# Mutating a minibinder against an SMP-30/Gluconolactonase/LRE-like protein

Picture a proline in a surface loop, its nonpolar ring within reach of a small helical binder. It belongs to our target, an SMP-30/Gluconolactonase/LRE-like region domain-containing protein, of which we may be seeing just one domain. Every structure and binding effect here is computed rather than measured.

Here is the target: MGRVEDLWQTPGPRPNGLQASPDGLWVIDAENSHLYKLDHDTGQIITEVPTDTYKPSGLTVAGDEVWVASTHNSRLYRLNIDGSTIEYRDPPGVGVRDRRDSGPSYIRPHGMEYLGDGTMWVSVKPALRNYLVTVSTLDVIKSIPTPGSAPHGIAWNGEALWCGDRAMGAIHKLHPETGEILEEILIPDPEVHGLTIHDGALLFCCDPTRRVCRIEIT

And here is our starting binder: DDDNDDDVDFTLEQLIIMYLEHAEVLENNYKAYLAGADPERFKKFARKKLKEMKKILKRIEEKLKE

Here is the predicted structure of the unmutated complex.
């Protein structure tokens, strides 16, 4: 069982996605749909902006833009840093899997993780897959299974995809080609939502407790 | 965060894909169990996963009656 350290609490009531950057910790809130950037050391608000997303549960930063998984209206939003919408796109997965001939999708995108090379991972229900997509087109390059039925936050450490699962109460290290579970870290309380890597450690947030927690990984 | 899709009218193709994807998740957890993961955690996970898969299978059966 990994050691969990409590850091501080988020200013928003339902933190659901996290993404570390050098200048702060980005948080997307599922209740107020605000995009936060918080001080890494204190959790104090650096910026807070509204978004057009609906009950979002994941985000990542790609250059000067923020991508948000707008979970409950089945959209991936591309945002300016000020939170304004550039566009939104259909997520990959079962409801629009290689076909775009039907009405609204029932796909629930969750975790997102930009890899720095024009690609990003997107974790998706009901497909229970992590999709690696090109950022520019959202074409699927490959996919791997999620560790369980409640995938939430994901993080890339340069060699493996880490995936939090609310229902399993765990964070898993996944092989990026096969989805094989290489490691399991139990998080019995509080529940894992957003997940990111900062300074070689995992950070996760908890809805509804608003806690931000740190786990050393070796 | 409530991802209940019981009311979604999935197509037969979507339900079959979902069933196979759940089966792959179960298989992957079984492989972790064979590699030394906690057997009681696997058994608990497997029972829950099988319950989910039975629901999907029932929905497939209903679609086949249409």
């Amino acid at each position: 069982m990994g050691r969990v350290e409590d850091l501080w609490q988020t200013p928003g009531p339902r933190p659901n996605g996290l993404q570390a950057s050098p200048d702060g910790l980005w948080v997307i809130d599922a209740e107020n749909s605000h995009l936060y950037k918080l001080d890494h050391d204190t959790g104090q608000i650096i910026t807070e902006v509204p978004t057009d997303t609906y009950k979002p549960s994941g985000l990542t930063v790609a250059g000067d833009e923020v991508w948000v998984a707008s979970t409950h209206n089945s959209r991936l939003y591309r945002l300016n840093i000020d939170g304004s919408t550039i566009e939104y796109r259909d997520p990959p997965g079962v409801g629009v899997r290689d076909r775009r001939d039907s009405g609204p999708s029932y796909i629930r995108p969750h975790g997102m993780e930009y890899l720095g090379d024009g690609t990003m991972w997107v974790s998706v229900k009901p497909a229970l897959r992590n999709y690696l997509v090109t950022v520019s087109t959202l074409d699927v390059i490959k996919s791997i299974p999620t560790p369980g039925s409640a995938p939430h936050g994901i993080a890339w450490n340069g060699e493996a995809l880490w995936c939090g699962d609310r229902a399993m109460g765990a964070i898993h290290k996944l092989h990026p080609e096969t989805g094989e579970i290489l490691e399991e870290i139990l998080i019995p309380d509080p529940e894992v939502h957003g997940l990111t890597i900062h300074d070689g450690a995992l950070l996760f947030c908890c809805d509804p407790t608003r806690r931000v927690c740190r786990i050393e990984i070796t | 965060d409530d991802d209940n899709d019981d009311d979604v009218d999935f197509t037969l193709e979507q339900l079959i894909i979902m069933y196979l994807e759940h089966a792959e998740v179960l298989e992957n957890n079984y492989k972790a169990y064979l590699a030394g993961a906690d057997p009681e955690r696997f058994k608990k996970f497997a029972r829950k996963k099988l319950k989910e898969m039975k629901k999907i299978l029932k929905r497939i059966e209903e679609k086949l009656k249409e």

That proline is the target's P126. The 66-residue binder meets the site with an acidic N-terminal loop and two helices. We mutate only the binder, comparing each mutant with the best design so far, which we call the baseline.

## D2I/K49H

Placed in the baseline, D2I/K49H shifts predicted binding sharply for the worse. In the binder's loop, D2 only grazes target H72, whereas isoleucine rests against it and adds a backbone hydrogen bond. On helix 2, histidine still touches target S149 but lacks the lysine's hydrogen bond, and binder E52 loses its bond to that serine too. With both mutations arriving together, we can't assign the blame. We keep the starting design.

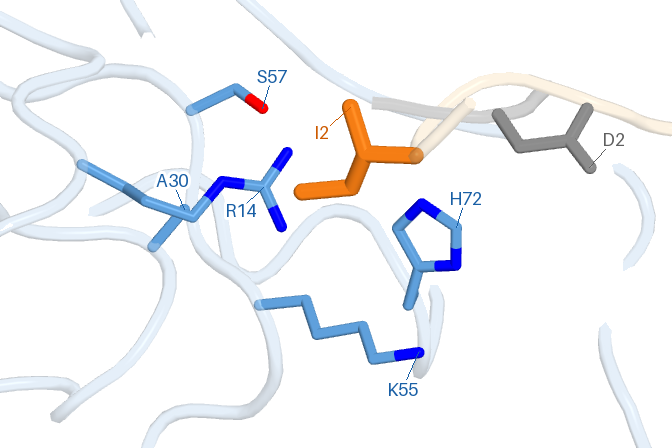
D2I near target H72, K55 and S57, with the old side chain in gray, the new one in orange and target residues in blue. Only one of the repeated predictions is pictured each time, with dashes for its possible hydrogen bonds; the text counts only contacts that most of the models share.

## F45Y

F45Y appears to impair predicted binding severely. From helix 2, the phenylalanine lies against target G148 and M168, while tyrosine keeps only M168. The chemical difference is a single hydroxyl, so we might infer that a polar tip is poorly accommodated here. The baseline stays.

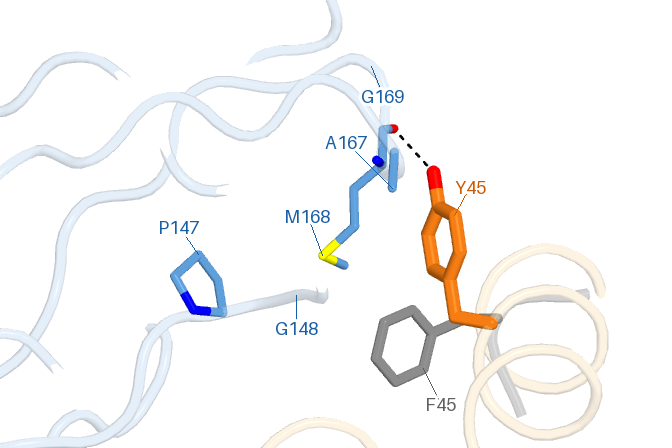
F45Y beside target P147, G148, A167 and M168.

## D2N/R41Q

For D2N/R41Q, the predicted binding outlook is strongly negative. The mutant cannot be placed reliably, so we have only the old contacts to go on. Binder D2 hardly engages the target, but R41, on helix 2, forms a salt bridge with target E184, hydrogen-bonds to the M168 backbone and leans on L186. Glutamine is shorter and uncharged, making R41Q the natural suspect, though this pair doesn't isolate it. We take neither.

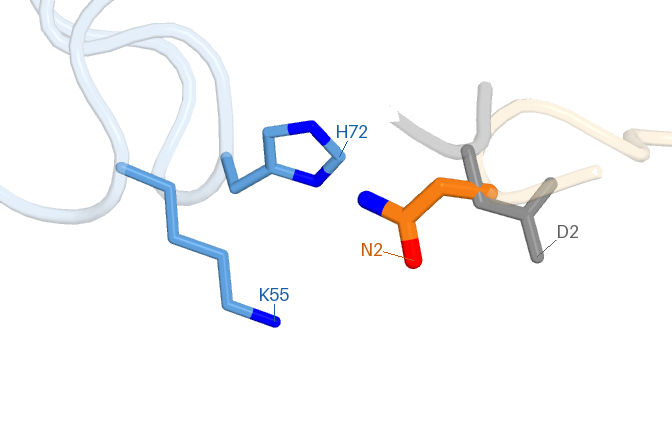
D2N near target K55 and H72, with the mutant laid onto the baseline's pose.

## E24R

With E24R present, we expect the binder's hold to loosen drastically. E24, on helix 1, pairs with target R129 in a salt bridge and touches P145. The mutant has no dependable pose, but reversing the charge would put one arginine opposite another, probably turning attraction into repulsion. The glutamate stays.

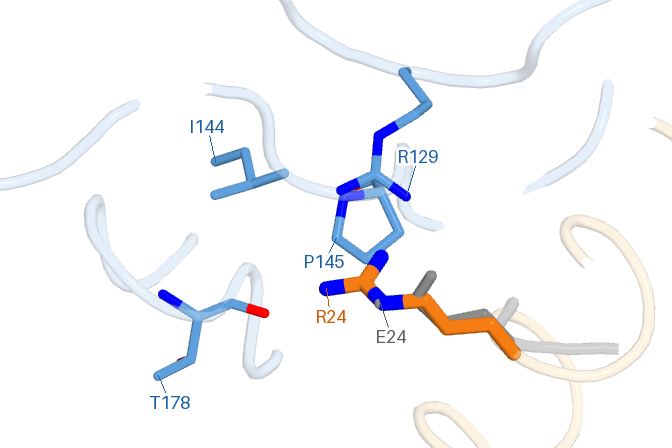
E24R near target R129 and P145, with the mutant laid onto the baseline's pose.

## E52Y

Put E52Y into the baseline, and modelled binding takes a large unfavorable shift. The glutamate on helix 2 hydrogen-bonds to target S149, while tyrosine finds no consistent partner. Perhaps a bulky ring is awkward here, but the contacts alone hardly explain so large a drop. We leave this mutation behind.

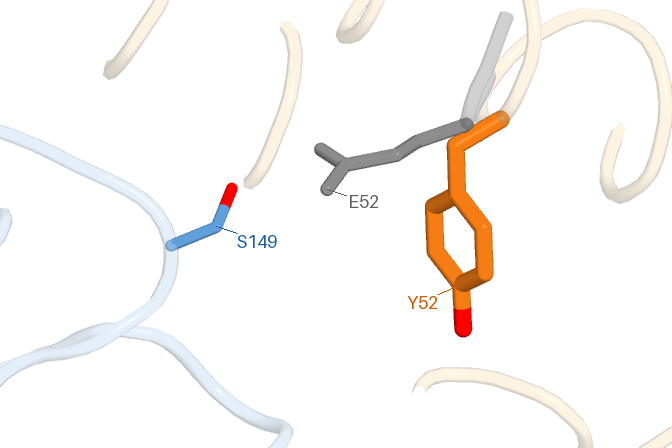
E52Y and target S149.

## D5Y

D5Y appears to improve binding in the prediction. The aspartate in the binder's loop only skims target P126, whereas tyrosine settles against both P126 and Y106. An aromatic face suits proline and tyrosine rings, and that fit plausibly outweighs the contact binder Q14 loses with target V94. This mutant becomes our baseline.

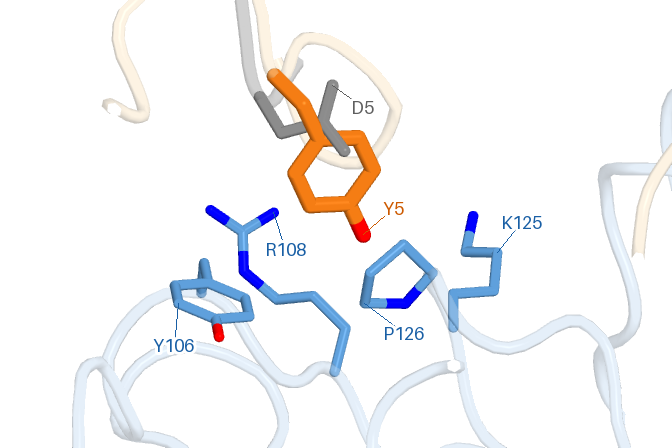
D5Y with target Y106, R108, K125 and P126.

## E21F/H22R

The computed binding outlook for E21F/H22R is positive. Both positions are on helix 1. In the current baseline, E21 touches target A127; phenylalanine covers A127 and R129, and aromatic rings often pair well with arginine. At position 22, arginine keeps the histidine's contact with target L128 and adds a hydrogen bond to the P126 backbone.

Elsewhere, binder D3, Q14 and N28 gain contact with target R108, V94 and E180, respectively, while binder V25 leaves target G148. Either mutation could be responsible for the gain, and we carry both forward.

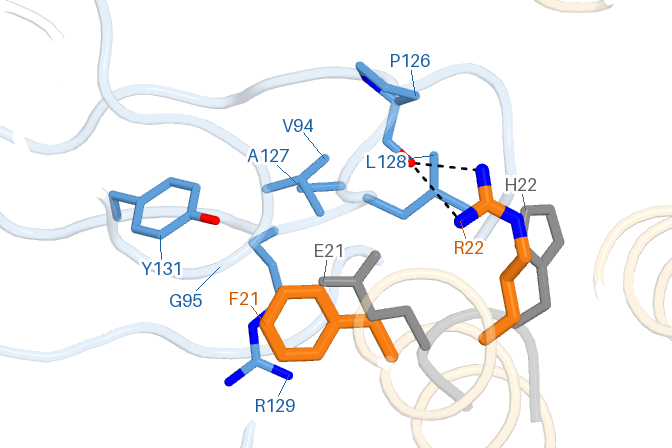
E21F/H22R beside target P126, A127, L128 and R129.

## K49M

Provided K49M is present, the binder's hold is predicted to tighten. This is curious, because methionine gives up the lysine's hydrogen bond to target S149 and only brushes L128 and S149. Binder E52 also loses its bond to the serine, and binder D3 its salt bridge with target R108, although V25 returns to target G148.

Perhaps a flexible, uncharged chain sits more comfortably near the leucine, but the contacts don't settle it. Notice that the same S149 bonds vanished in D2I/K49H, so their loss alone is an unlikely explanation for that result. K49M joins the baseline.

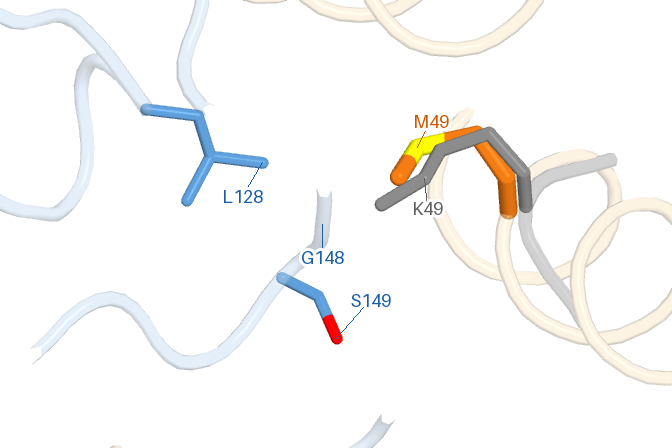
K49M near target L128, G148 and S149.

## K48F

Adding K48F to the baseline leaves predicted binding about where it was. This helix 2 lysine hydrogen-bonds to target S149, and phenylalanine simply rests against the same residue. It looks like an even trade of a polar contact for a nonpolar one. We keep the lysine.

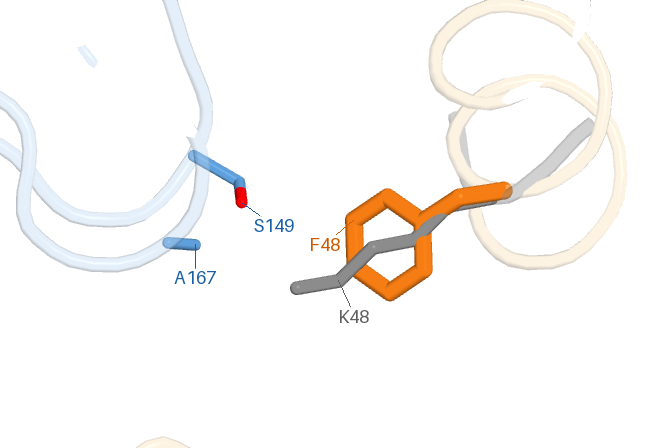
K48F near target S149 and A167.

## F10K/E24A

F10K/E24A appears to do serious harm to modelled binding, and no trustworthy pose emerges. In the baseline, loop residue F10 nestles against target Y106 and P126, while E24 meets target R129 and P145. Lysine would bring a charge to those rings, and alanine cannot form the salt bridge. Either change could be costly, and neither goes forward.

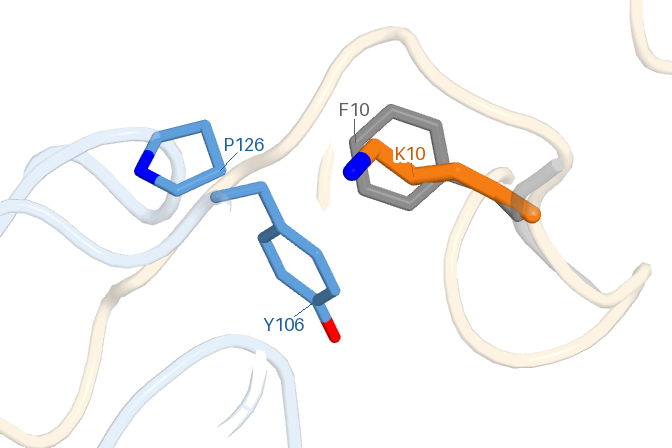
F10K near target Y106 and P126, with the mutant laid onto the baseline's pose.

## F10Y

For F10Y, the predicted outlook for binding is very poor. Phenylalanine's contacts with target Y106 and P126 disappear, the tyrosine makes no lasting contact of its own, and the binder adopts a different pose. So an aromatic ring alone isn't enough. The position seems to need a nonpolar side chain, and the baseline keeps F10.

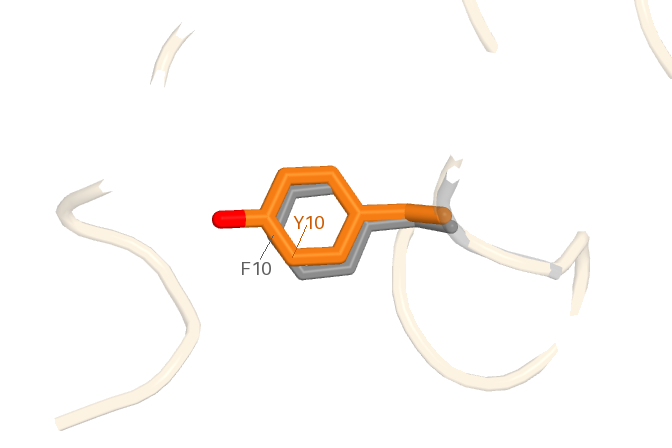
F10Y, with the old binder laid onto the new pose and no target residue close enough to draw.

## Q14D

With Q14D in place, we expect the binder's hold to stay much the same. On helix 1, glutamine touches target V94 and hydrogen-bonds to Y106. Aspartate instead forms a salt bridge with target R97, contacts P104 and S105, and hydrogen-bonds to the serine's side chain and backbone. Binder D2 also gains a hydrogen bond to target H110.

Why no benefit? Charged groups must shed water to make such bonds, and that cost, together with the lost contacts, may cancel the gain. We stay with glutamine.

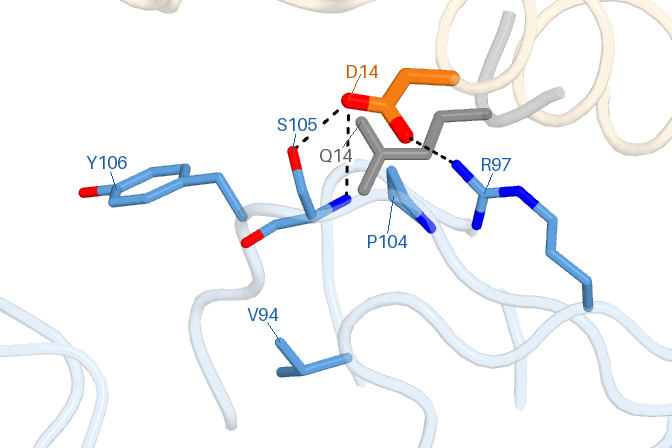
Q14D among target V94, R97, P104, S105 and Y106.

## F21Y

Introduced into the baseline, F21Y leaves computed binding essentially unmoved. Either ring lies against target A127 and R129. Compare this with binder positions 10 and 45, where the same added hydroxyl is costly. Here it presumably has room, or access to water. We retain phenylalanine.

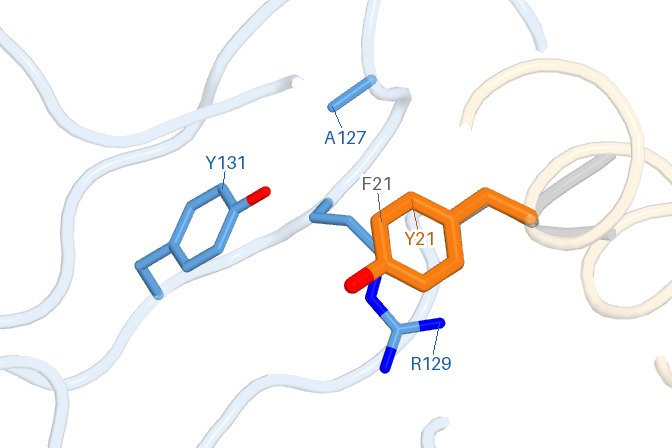
F21Y beside target A127, R129 and Y131.

## N29L/F45W

N29L/F45W appears to have little net effect on predicted binding. On helix 1, leucine loses the asparagine's hydrogen bond to the target's P147 backbone and only lightly meets P147, M168 and I181. On helix 2, tryptophan keeps target M168 and exchanges G148 for A167.

Other contacts shuffle too. Binder Q14 switches its hydrogen bond from target Y106 to the G95 backbone, and binder M49 settles onto target L128. Binder F10 and V25 lose target Y106 and G148, respectively. The mutations may offset each other, but a larger ring can evidently fit at position 45 in this setting, which suggests that size alone wasn't tyrosine's problem. The baseline is unchanged.

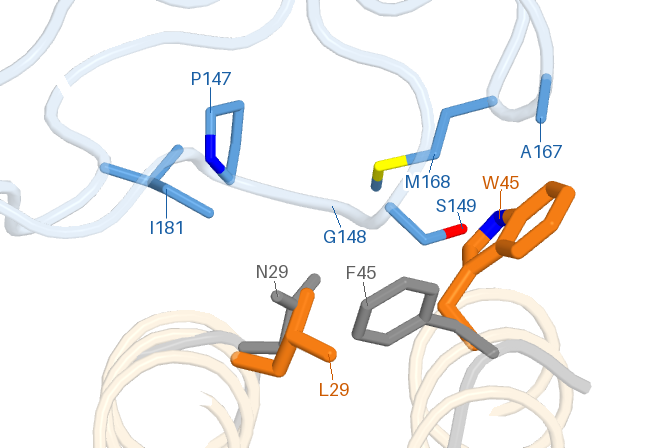
N29L/F45W near target P147, G148, A167, M168 and I181.

## F10K

With F10K alone, the binder's hold is predicted to weaken greatly. The ring that met target Y106 and P126 is gone, and the mutant's placement is uncertain. This mutation is therefore enough for a large loss without E24A, whose own effect remains unknown. As with tyrosine, a polar group seems unwelcome here, and we keep phenylalanine.

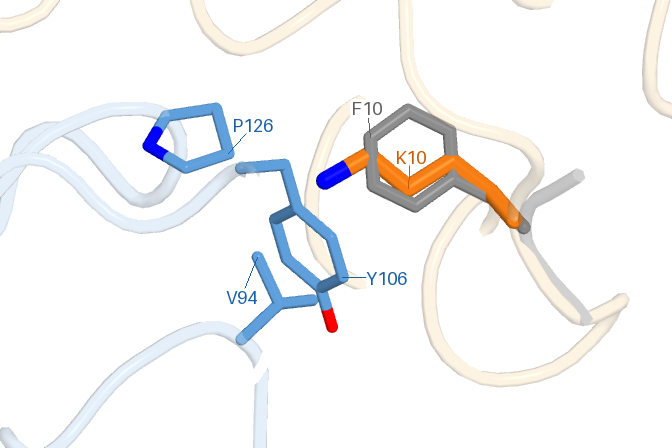
F10K near target V94, Y106 and P126, with the mutant laid onto the baseline's pose.

## What this target wants from a binder

Our best design carries D5Y/E21F/H22R/K49M. Its predicted binding is far better than the starting design's, and its interface is modelled with confidence.

Here is its sequence: DDDNYDDVDFTLEQLIIMYLFRAEVLENNYKAYLAGADPERFKKFARKMLKEMKKILKRIEEKLKE

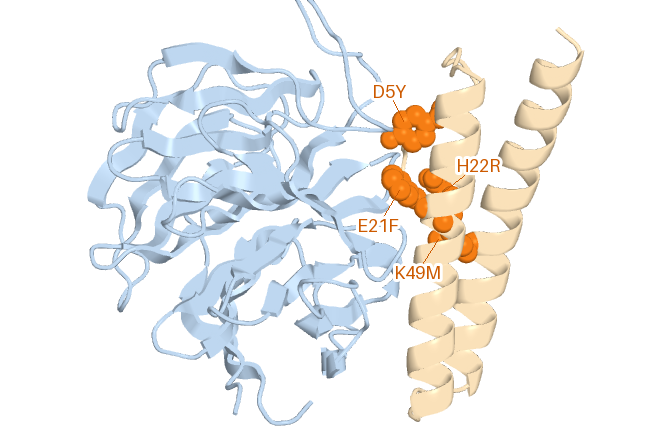
The whole final complex, with the target in pale blue, the binder in pale orange and the side chains that differ from the start as orange spheres.

The predictions favor rings against target Y106 and P126, specifically tyrosine at binder position 5 and phenylalanine at 10. Along helix 1, they favor an aromatic at 21 over target A127 and R129, together with an arginine at 22 reaching the P126 backbone. An acidic side chain at 24 complements target R129.

On helix 2, they favor phenylalanine at 45 against target G148 and M168, methionine at 49, and glutamate over tyrosine at 52. Arginine at 41, facing target E184, looks worth keeping, though we never change it alone. Binder positions 14 and 48 are more forgiving, and extra hydrogen bonds need not improve predicted binding.

Above all, the predictions warn against lysine or tyrosine at binder position 10, tyrosine at 45 or 52, and a positive charge at 24, opposite the target's arginine.